# Tuning a nanobody against a Parvimonas zinc-ribbon protein

The target is a zinc-ribbon 15 domain-containing protein from Parvimonas. Its site consists of strands rich in lysine, arginine and aromatic residues, together with a short loop.

Target sequence: MIIFYGSKVRSKKIGETKEECRCDHCNNTSIWTLYNDKRWFTLFFIPIFPFSSKKFLACPVCGWGIKVDDKNSDKIVPLVKLYDK

Starting nanobody: QVQLVETGGGLVQPGGSLRLSCTASGFTIGDYLSRWVRQAPGKGLEWLSGIEAYDGDTTYADSVKGRFTISRDNAKNTLYLQMNSLQPDDTAVYFCAATKYTYDDESDSYKITNYWGQGTQVTVSS

This is the structural model for those sequences.
Amino acid sequence: MIIFYGSKVRSKKIGETKEECRCDHCNNTSIWTLYNDKRWFTLFFIPIFPFSSKKFLACPVCGWGIKVDDKNSDKIVPLVKLYDK
Amino acid sequence: QVQLVETGGGLVQPGGSLRLSCTASGFTIGDYLSRWVRQAPGKGLEWLSGIEAYDGDTTYADSVKGRFTISRDNAKNTLYLQMNSLQPDDTAVYFCAATKYTYDDESDSYKITNYWGQGTQVTVSS
């Protein structure tokens, strides 16, 4: 019997910045989007459970994004409003 | 070959309507965060509207809210922008773009896949 297993990543929009932010890559000012990037364990190509969760903040104009981690979350989290899930 | 191709631009009178199309080749548009961006003569890039991967949730810039509608047809692998009530200051080159963010656990970094179309000219003039 062949068992197919792996992982699959889903990015979901979970919030946005409260105010417009200037992008250092394109110099445009816009509302940035916060994404939650979940990696799912798959069995026979079916997502079973999430085992990794990462957040990133992205400029909607040029597509540039930055990782949100422990080093910068204290500065980023107050700037963001989360959507009701 | 990966490609985004915009069509549907042209000359239109003030108050008129125009529908832009953006057809993706070499990748599935529904898996990407997709958007319309414009550049007026002598100006920077202005984001207009975006549509989320998979679930298709839409967002709009205040300057176009109520006048422009983004949509996606996954069967045709095509992104659309319906533009109504056009005015001379909507004159610009309109670009579609598609972006996918992939986190690599081993490198602890994001890989950004970012595709742009060539743009299509929209001119609003009497």

Every structure and outcome here is a computed prediction, untested by experiment. Numbering runs sequentially along each chain and follows no antibody scheme. Each trial mutates the incumbent, the best design so far.

## Arginine 35 to methionine, tyrosine 103 to glutamate, aspartate 108 to arginine

The binder's Arg35, in CDR1, hydrogen-bonds to the backbone of the target's Pro60–Cys62 loop. In CDR3, Tyr103 contacts target Arg39 and Lys54, and Asp108 forms a salt bridge with target Lys67. Any binding benefit from these mutations?

None: they are a large predicted liability, and the incumbent stays. No reliable complex emerges. Lost hydrogen bonds and a positive charge facing Lys67 are both plausible causes.

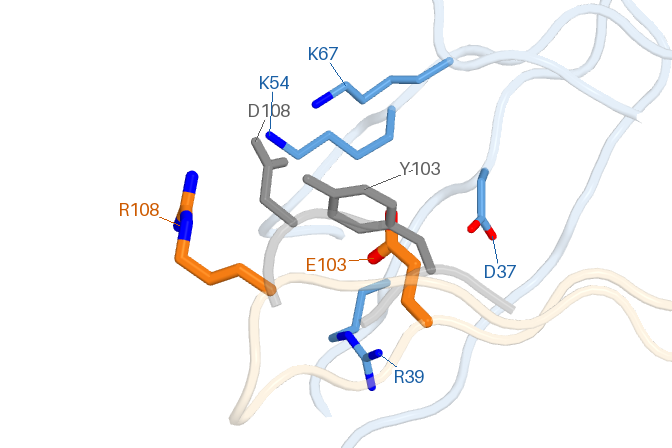
Tyrosine 103 to glutamate and aspartate 108 to arginine, overlaid on the earlier pose near target Arg39, Lys54 and Lys67, with old side chains gray, new ones orange and target residues blue. Dashes in these pictures mark polar contacts in a single prediction; the discussion ignores those that don't recur across predictions.

## Tyrosine 54 to glycine, serine 107 to alanine, lysine 111 to glutamate

Of these binder residues, only Tyr54 in CDR2 steadily touches the target, at Arg10. Imagine making all three mutations: how would affinity compare?

Predicted affinity is roughly unchanged, so the incumbent stays. None of the replacements makes steady contact, suggesting that the tyrosine contributes little.

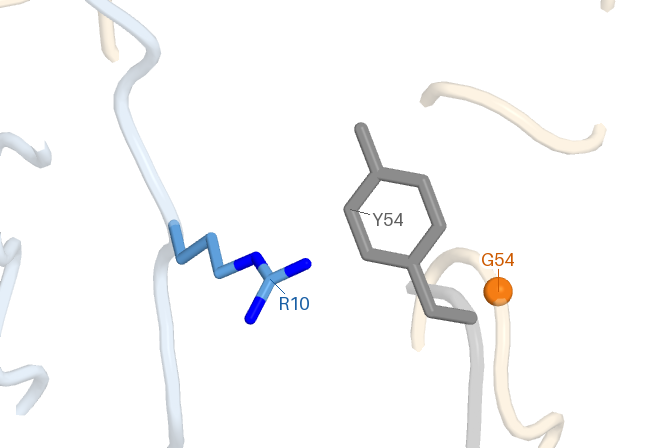
Tyrosine 54 to glycine, beside target Arg10.

## Arginine 35 to serine, tyrosine 101 to glutamine

Binder Arg35 holds the target loop, while Tyr101 in CDR3 rests against target Phe56, Ala58 and Gly63, hydrogen-bonding to the glycine's backbone. Should we worry about wrecking binding?

Yes, binding is predicted to worsen greatly, and the variant cannot be placed with confidence. Serine probably cannot reach the loop, and glutamine lacks a ring for packing.

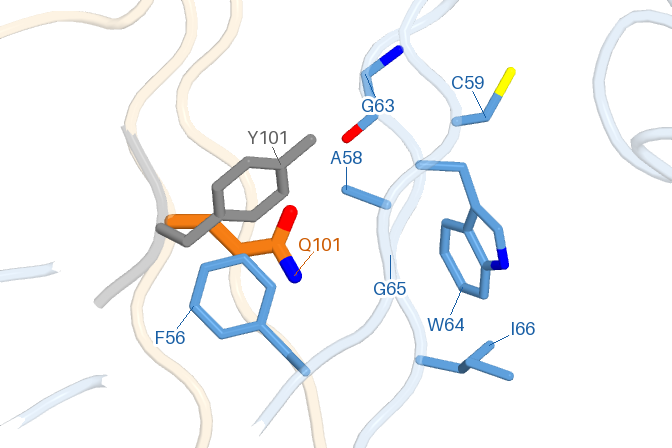
Tyrosine 101 to glutamine, overlaid on the earlier pose near target Phe56, Ala58 and Gly63.

## Tyrosine 110 to valine, asparagine 114 to arginine

In CDR3, Tyr110 lies against target Phe56 and Lys67, and Asn114 hydrogen-bonds to the backbone of target Cys62. Is binding diminished in this variant?

Yes, predicted binding is diminished, and the pose is uncertain. Valine may cover too little surface, or arginine may crowd the loop.

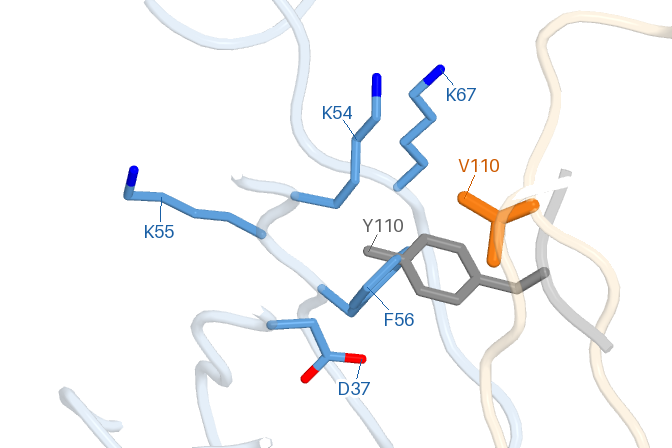
Tyrosine 110 to valine, near target Phe56 and Lys67.

## Leucine 33 to tryptophan, serine 107 to arginine

Leu33 in CDR1 touches target Tyr35, while binder Ser107 has no steady partner. Before this pair goes on the order sheet, does it hurt binding?

No, it is essentially neutral in the prediction, and the incumbent stays. Tryptophan adds a hydrogen bond to target Tyr35 and reaches Pro60 and Gly63, while nearby packing shifts. Extra contacts need not improve a design.

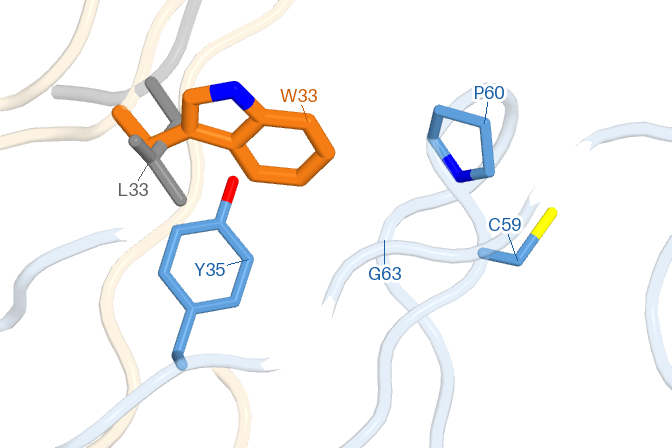
Leucine 33 to tryptophan, near target Tyr35, Pro60 and Gly63.

## Leucine 33 to phenylalanine, isoleucine 112 to aspartate

Binder Leu33 meets target Tyr35, and Ile112 in CDR3 leans on target Trp64. Does binding gain anything here?

No, the pair is a predicted liability, with no dependable pose. Since position 33 tolerates tryptophan, the likelier problem is a charge against Trp64's nonpolar face.

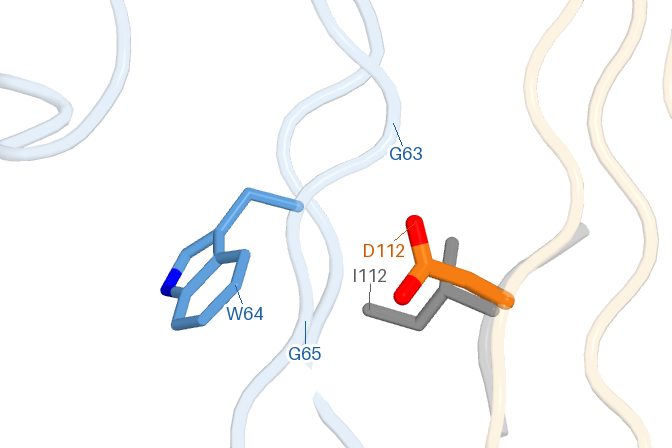
Isoleucine 112 to aspartate, beside target Trp64.

## Arginine 35 to serine, aspartate 108 to glutamine, tyrosine 110 to tryptophan

Binder Arg35 grips the target loop, while binder Asp108 and Tyr110 both engage target Lys67. Picture all three replaced: where does affinity land?

Predicted affinity is far lower, and the binding geometry is unresolved. Losing both the loop bonds and the salt bridge could explain this; tryptophan's own effect is unknown.

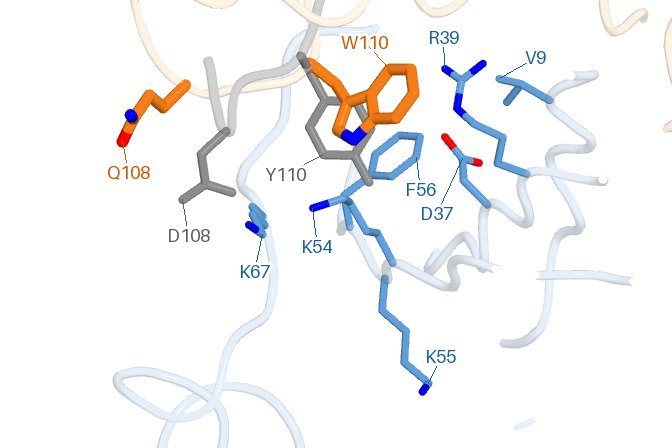
Tyrosine 110 to tryptophan and aspartate 108 to glutamine, near target Lys54, Phe56 and Lys67.

## Leucine 33 to phenylalanine, glutamate 52 to serine, tyrosine 110 to asparagine

Binder Leu33 touches target Tyr35, Glu52 in CDR2 touches target Lys13, and binder Tyr110 covers target Phe56 and Lys67. Is there cause for concern?

Yes, binding is expected to worsen, and no trustworthy pose results. Again Tyr110's ring is gone, though removing an acid beside a lysine may also matter.

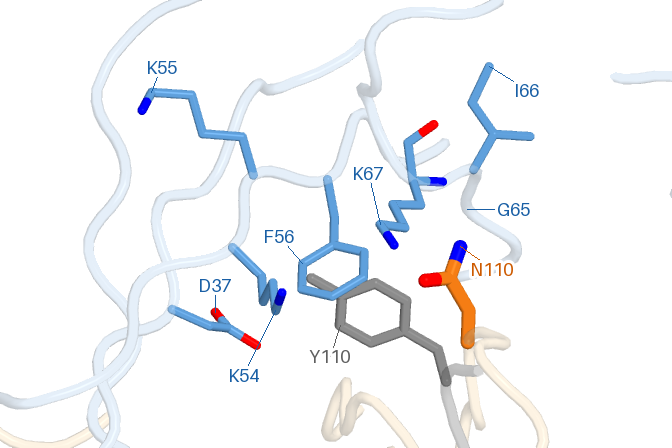
Tyrosine 110 to asparagine, near target Phe56 and Lys67.

## Threonine 59 to aspartate, threonine 99 to leucine

Thr59 in CDR2 only grazes target Lys13, as Thr99 in CDR3 does target Gly63. Do these mutations weaken binding?

No, modelled binding is about the same, and the incumbent stays. Leucine settles against Gly63. Aspartate forms a salt bridge with Lys13 but also approaches target Glu16, whose like charge may cancel the gain.

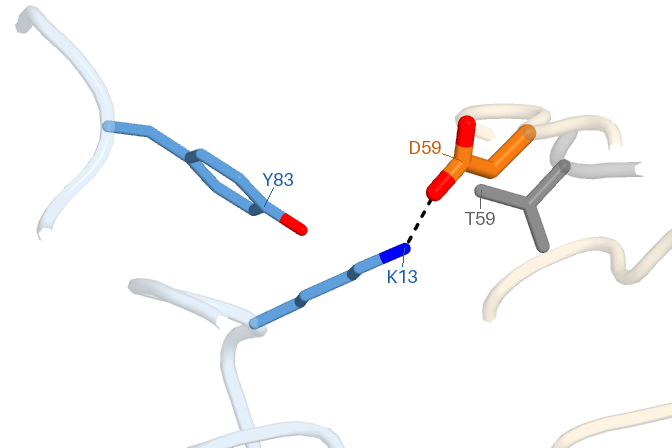
Threonine 59 to aspartate, near target Lys13 and Tyr83.

## Aspartate 108 to glycine, tyrosine 110 to glutamate, isoleucine 112 to threonine

Together, these CDR3 residues contact target Lys67, Phe56 and Trp64. Would ordering this variant cost us binding?

Yes, predicted binding suffers, and the nanobody finds no clear placement. Giving up a salt bridge and hydrophobic surface probably loosens this stretch of CDR3.

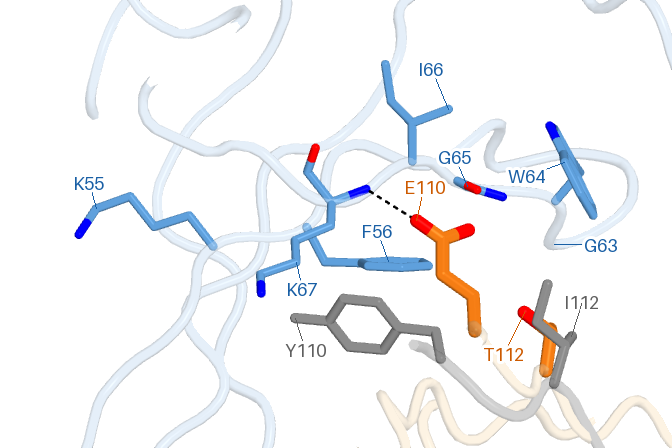
Tyrosine 110 to glutamate and isoleucine 112 to threonine, near target Phe56, Trp64 and Lys67.

## Tyrosine 101 to methionine, aspartate 105 to glutamate

Binder Tyr101 sits against target Phe56, Ala58 and Gly63, and Asp105 in CDR3 pairs with target Arg39. Any benefit from these milder mutations?

None; they are a computed liability, leaving the pose in doubt. Glutamate keeps the charge, so the lost ring and hydroxyl seem the likelier cause.

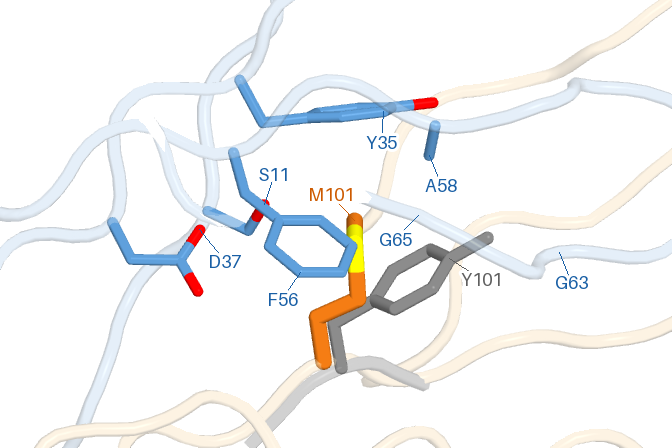
Tyrosine 101 to methionine, near target Phe56, Ala58 and Gly63.

## Aspartate 108 to glutamine, asparagine 114 to valine

Binder Asp108 pairs with target Lys67, and binder Asn114 bonds to the backbone of target Cys62. Suppose only these two change: how does affinity compare?

It is predicted to be far lower, with no convincing complex. Glutamine has no charge and valine's side chain cannot hydrogen-bond, so both polar anchors are presumably lost.

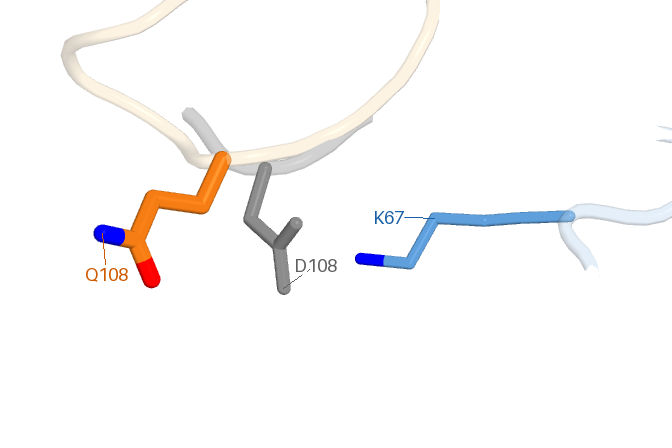
Aspartate 108 to glutamine, beside target Lys67.

## Tyrosine 54 to tryptophan, aspartate 55 to isoleucine, lysine 100 to histidine

Binder Tyr54 rests on target Arg10, while Asp55 in CDR2 and Lys100 in CDR3 lack steady partners. Should we fear for binding?

No, predicted binding improves greatly, and this becomes the incumbent. Tryptophan spreads across target Lys8, Arg10, Trp40 and Pro47, histidine meets target Val9, and isoleucine brushes Arg10. Binder Asp31 and Glu52 gain salt bridges to target Lys8 and Arg10, respectively.

The broader ring plausibly buries more surface, and removing a lysine may ease repulsion from this basic site. The trial cannot apportion the credit.

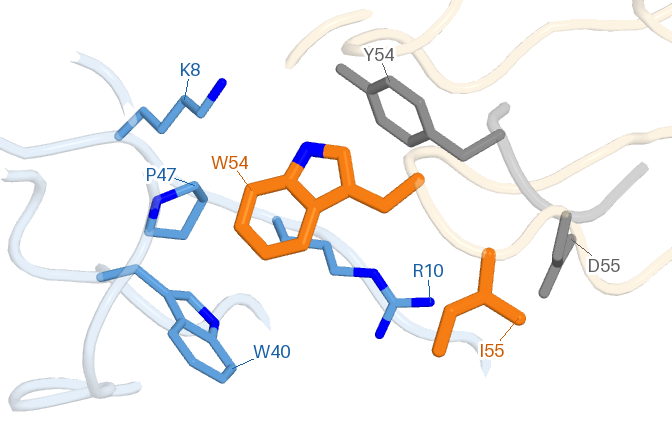
Tyrosine 54 to tryptophan and aspartate 55 to isoleucine, near target Lys8, Arg10, Trp40 and Pro47.

## Threonine 102 to leucine, isoleucine 112 to tryptophan

In the new incumbent's CDR3, Thr102 touches target Val9 and hydrogen-bonds to target Arg39, while Ile112 contacts target Phe56 and Trp64. Is binding diminished by these larger side chains?

Yes, predicted binding falls sharply. Leucine loses the hydrogen bond and scarcely reaches Val9, while tryptophan leaves Phe56 and lies against target His25, Gly63 and Trp64. Contacts also vanish elsewhere, suggesting that the bulk displaces the binder.

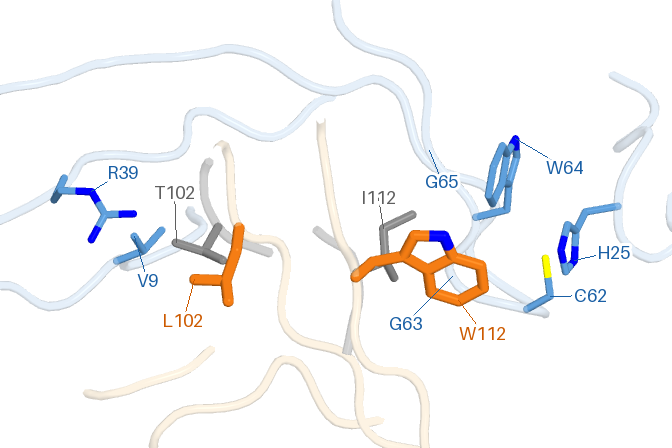
Isoleucine 112 to tryptophan and threonine 102 to leucine, near target Val9, His25, Arg39 and Trp64.

## Leucine 33 to isoleucine, tyrosine 101 to histidine, isoleucine 112 to histidine

Binder Leu33 now touches target Ser11 and Tyr35; binder Tyr101 and Ile112 together cover target Tyr35, Phe56, Gly63 and Trp64. Before we order, do these mutations hurt?

Yes, modelled binding suffers badly. Positions 33 and 112 keep their partners, but binder His101 abandons Gly63 and hydrogen-bonds to target Ser11 and Asp37. Binder Thr102 also loses its bond to target Arg39. Histidines may be too polar for this aromatic patch.

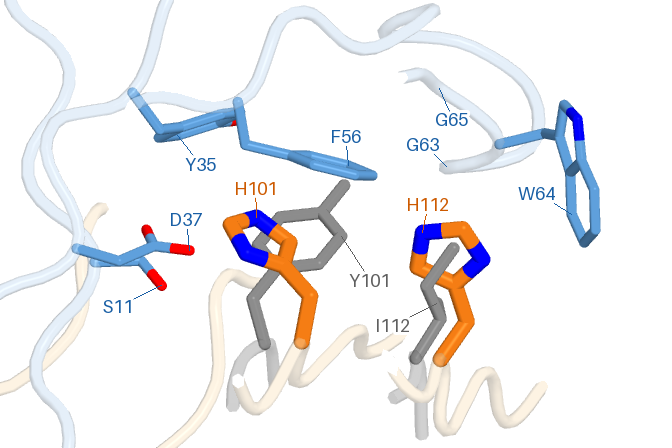
Tyrosine 101 to histidine and isoleucine 112 to histidine, near target Ser11, Asp37, Phe56 and Trp64.

## Threonine 102 to serine, serine 109 to threonine

Binder Thr102 contacts target Val9 and Arg39, while Ser109 in CDR3 has no steady partner. Any binding benefit from this exchange?

Yes, a predicted benefit, making this the incumbent. Ser102 keeps the Arg39 hydrogen bond but gives up Val9, and Thr109 makes no steady contact. The contacts do not explain the gain.

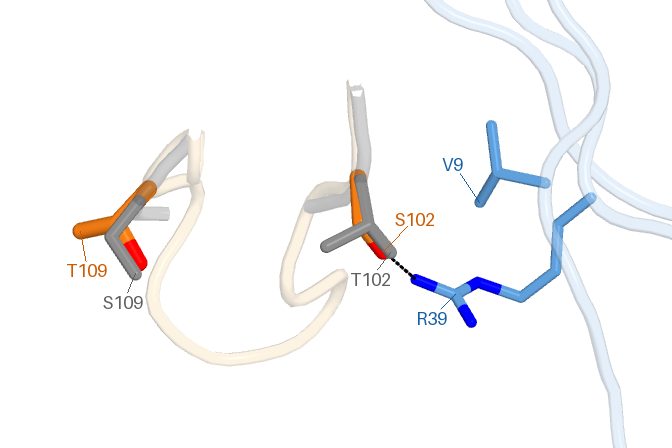
Threonine 102 to serine and serine 109 to threonine, with target Val9 and Arg39.

## What this target wants

The best design carries tyrosine 54 to tryptophan, aspartate 55 to isoleucine, lysine 100 to histidine, threonine 102 to serine and serine 109 to threonine. It is predicted to bind far better than the start, with a confidently modelled interface.

Final sequence: QVQLVETGGGLVQPGGSLRLSCTASGFTIGDYLSRWVRQAPGKGLEWLSGIEAWIGDTTYADSVKGRFTISRDNAKNTLYLQMNSLQPDDTAVYFCAATHYSYDDESDTYKITNYWGQGTQVTVSS

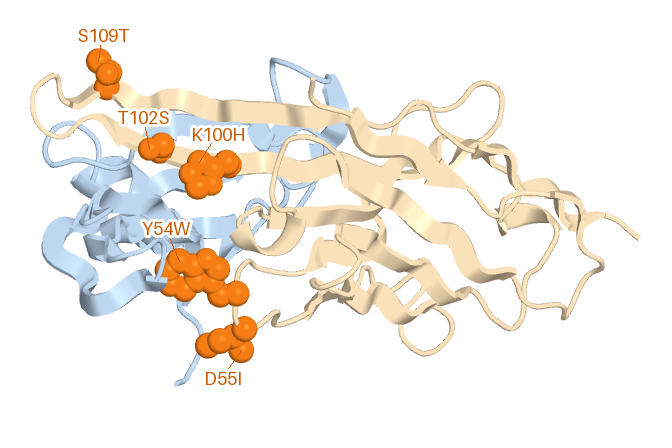
The final complex, with the target pale blue, the binder pale orange and side chains that differ from the start as orange spheres.

Because mutations always come in groups here, each positional preference is an inference. The predictions favor keeping binder Arg35 and Asn114 as hydrogen-bonding partners for the target loop's backbone, and binder Tyr101, Tyr110 and Ile112 over the patch around target Phe56 and Trp64. Acids at binder positions 31, 52, 105 and 108 complement the target's lysines and arginines, while binder Tyr103 bonds to its strands.

The favored design also has a broad aromatic at position 54, histidine at 100 and a small hydroxyl side chain at 102. The predictions argue against stripping the polar anchors, replacing the tyrosines at 101 and 110, or putting polarity or extra bulk at 112.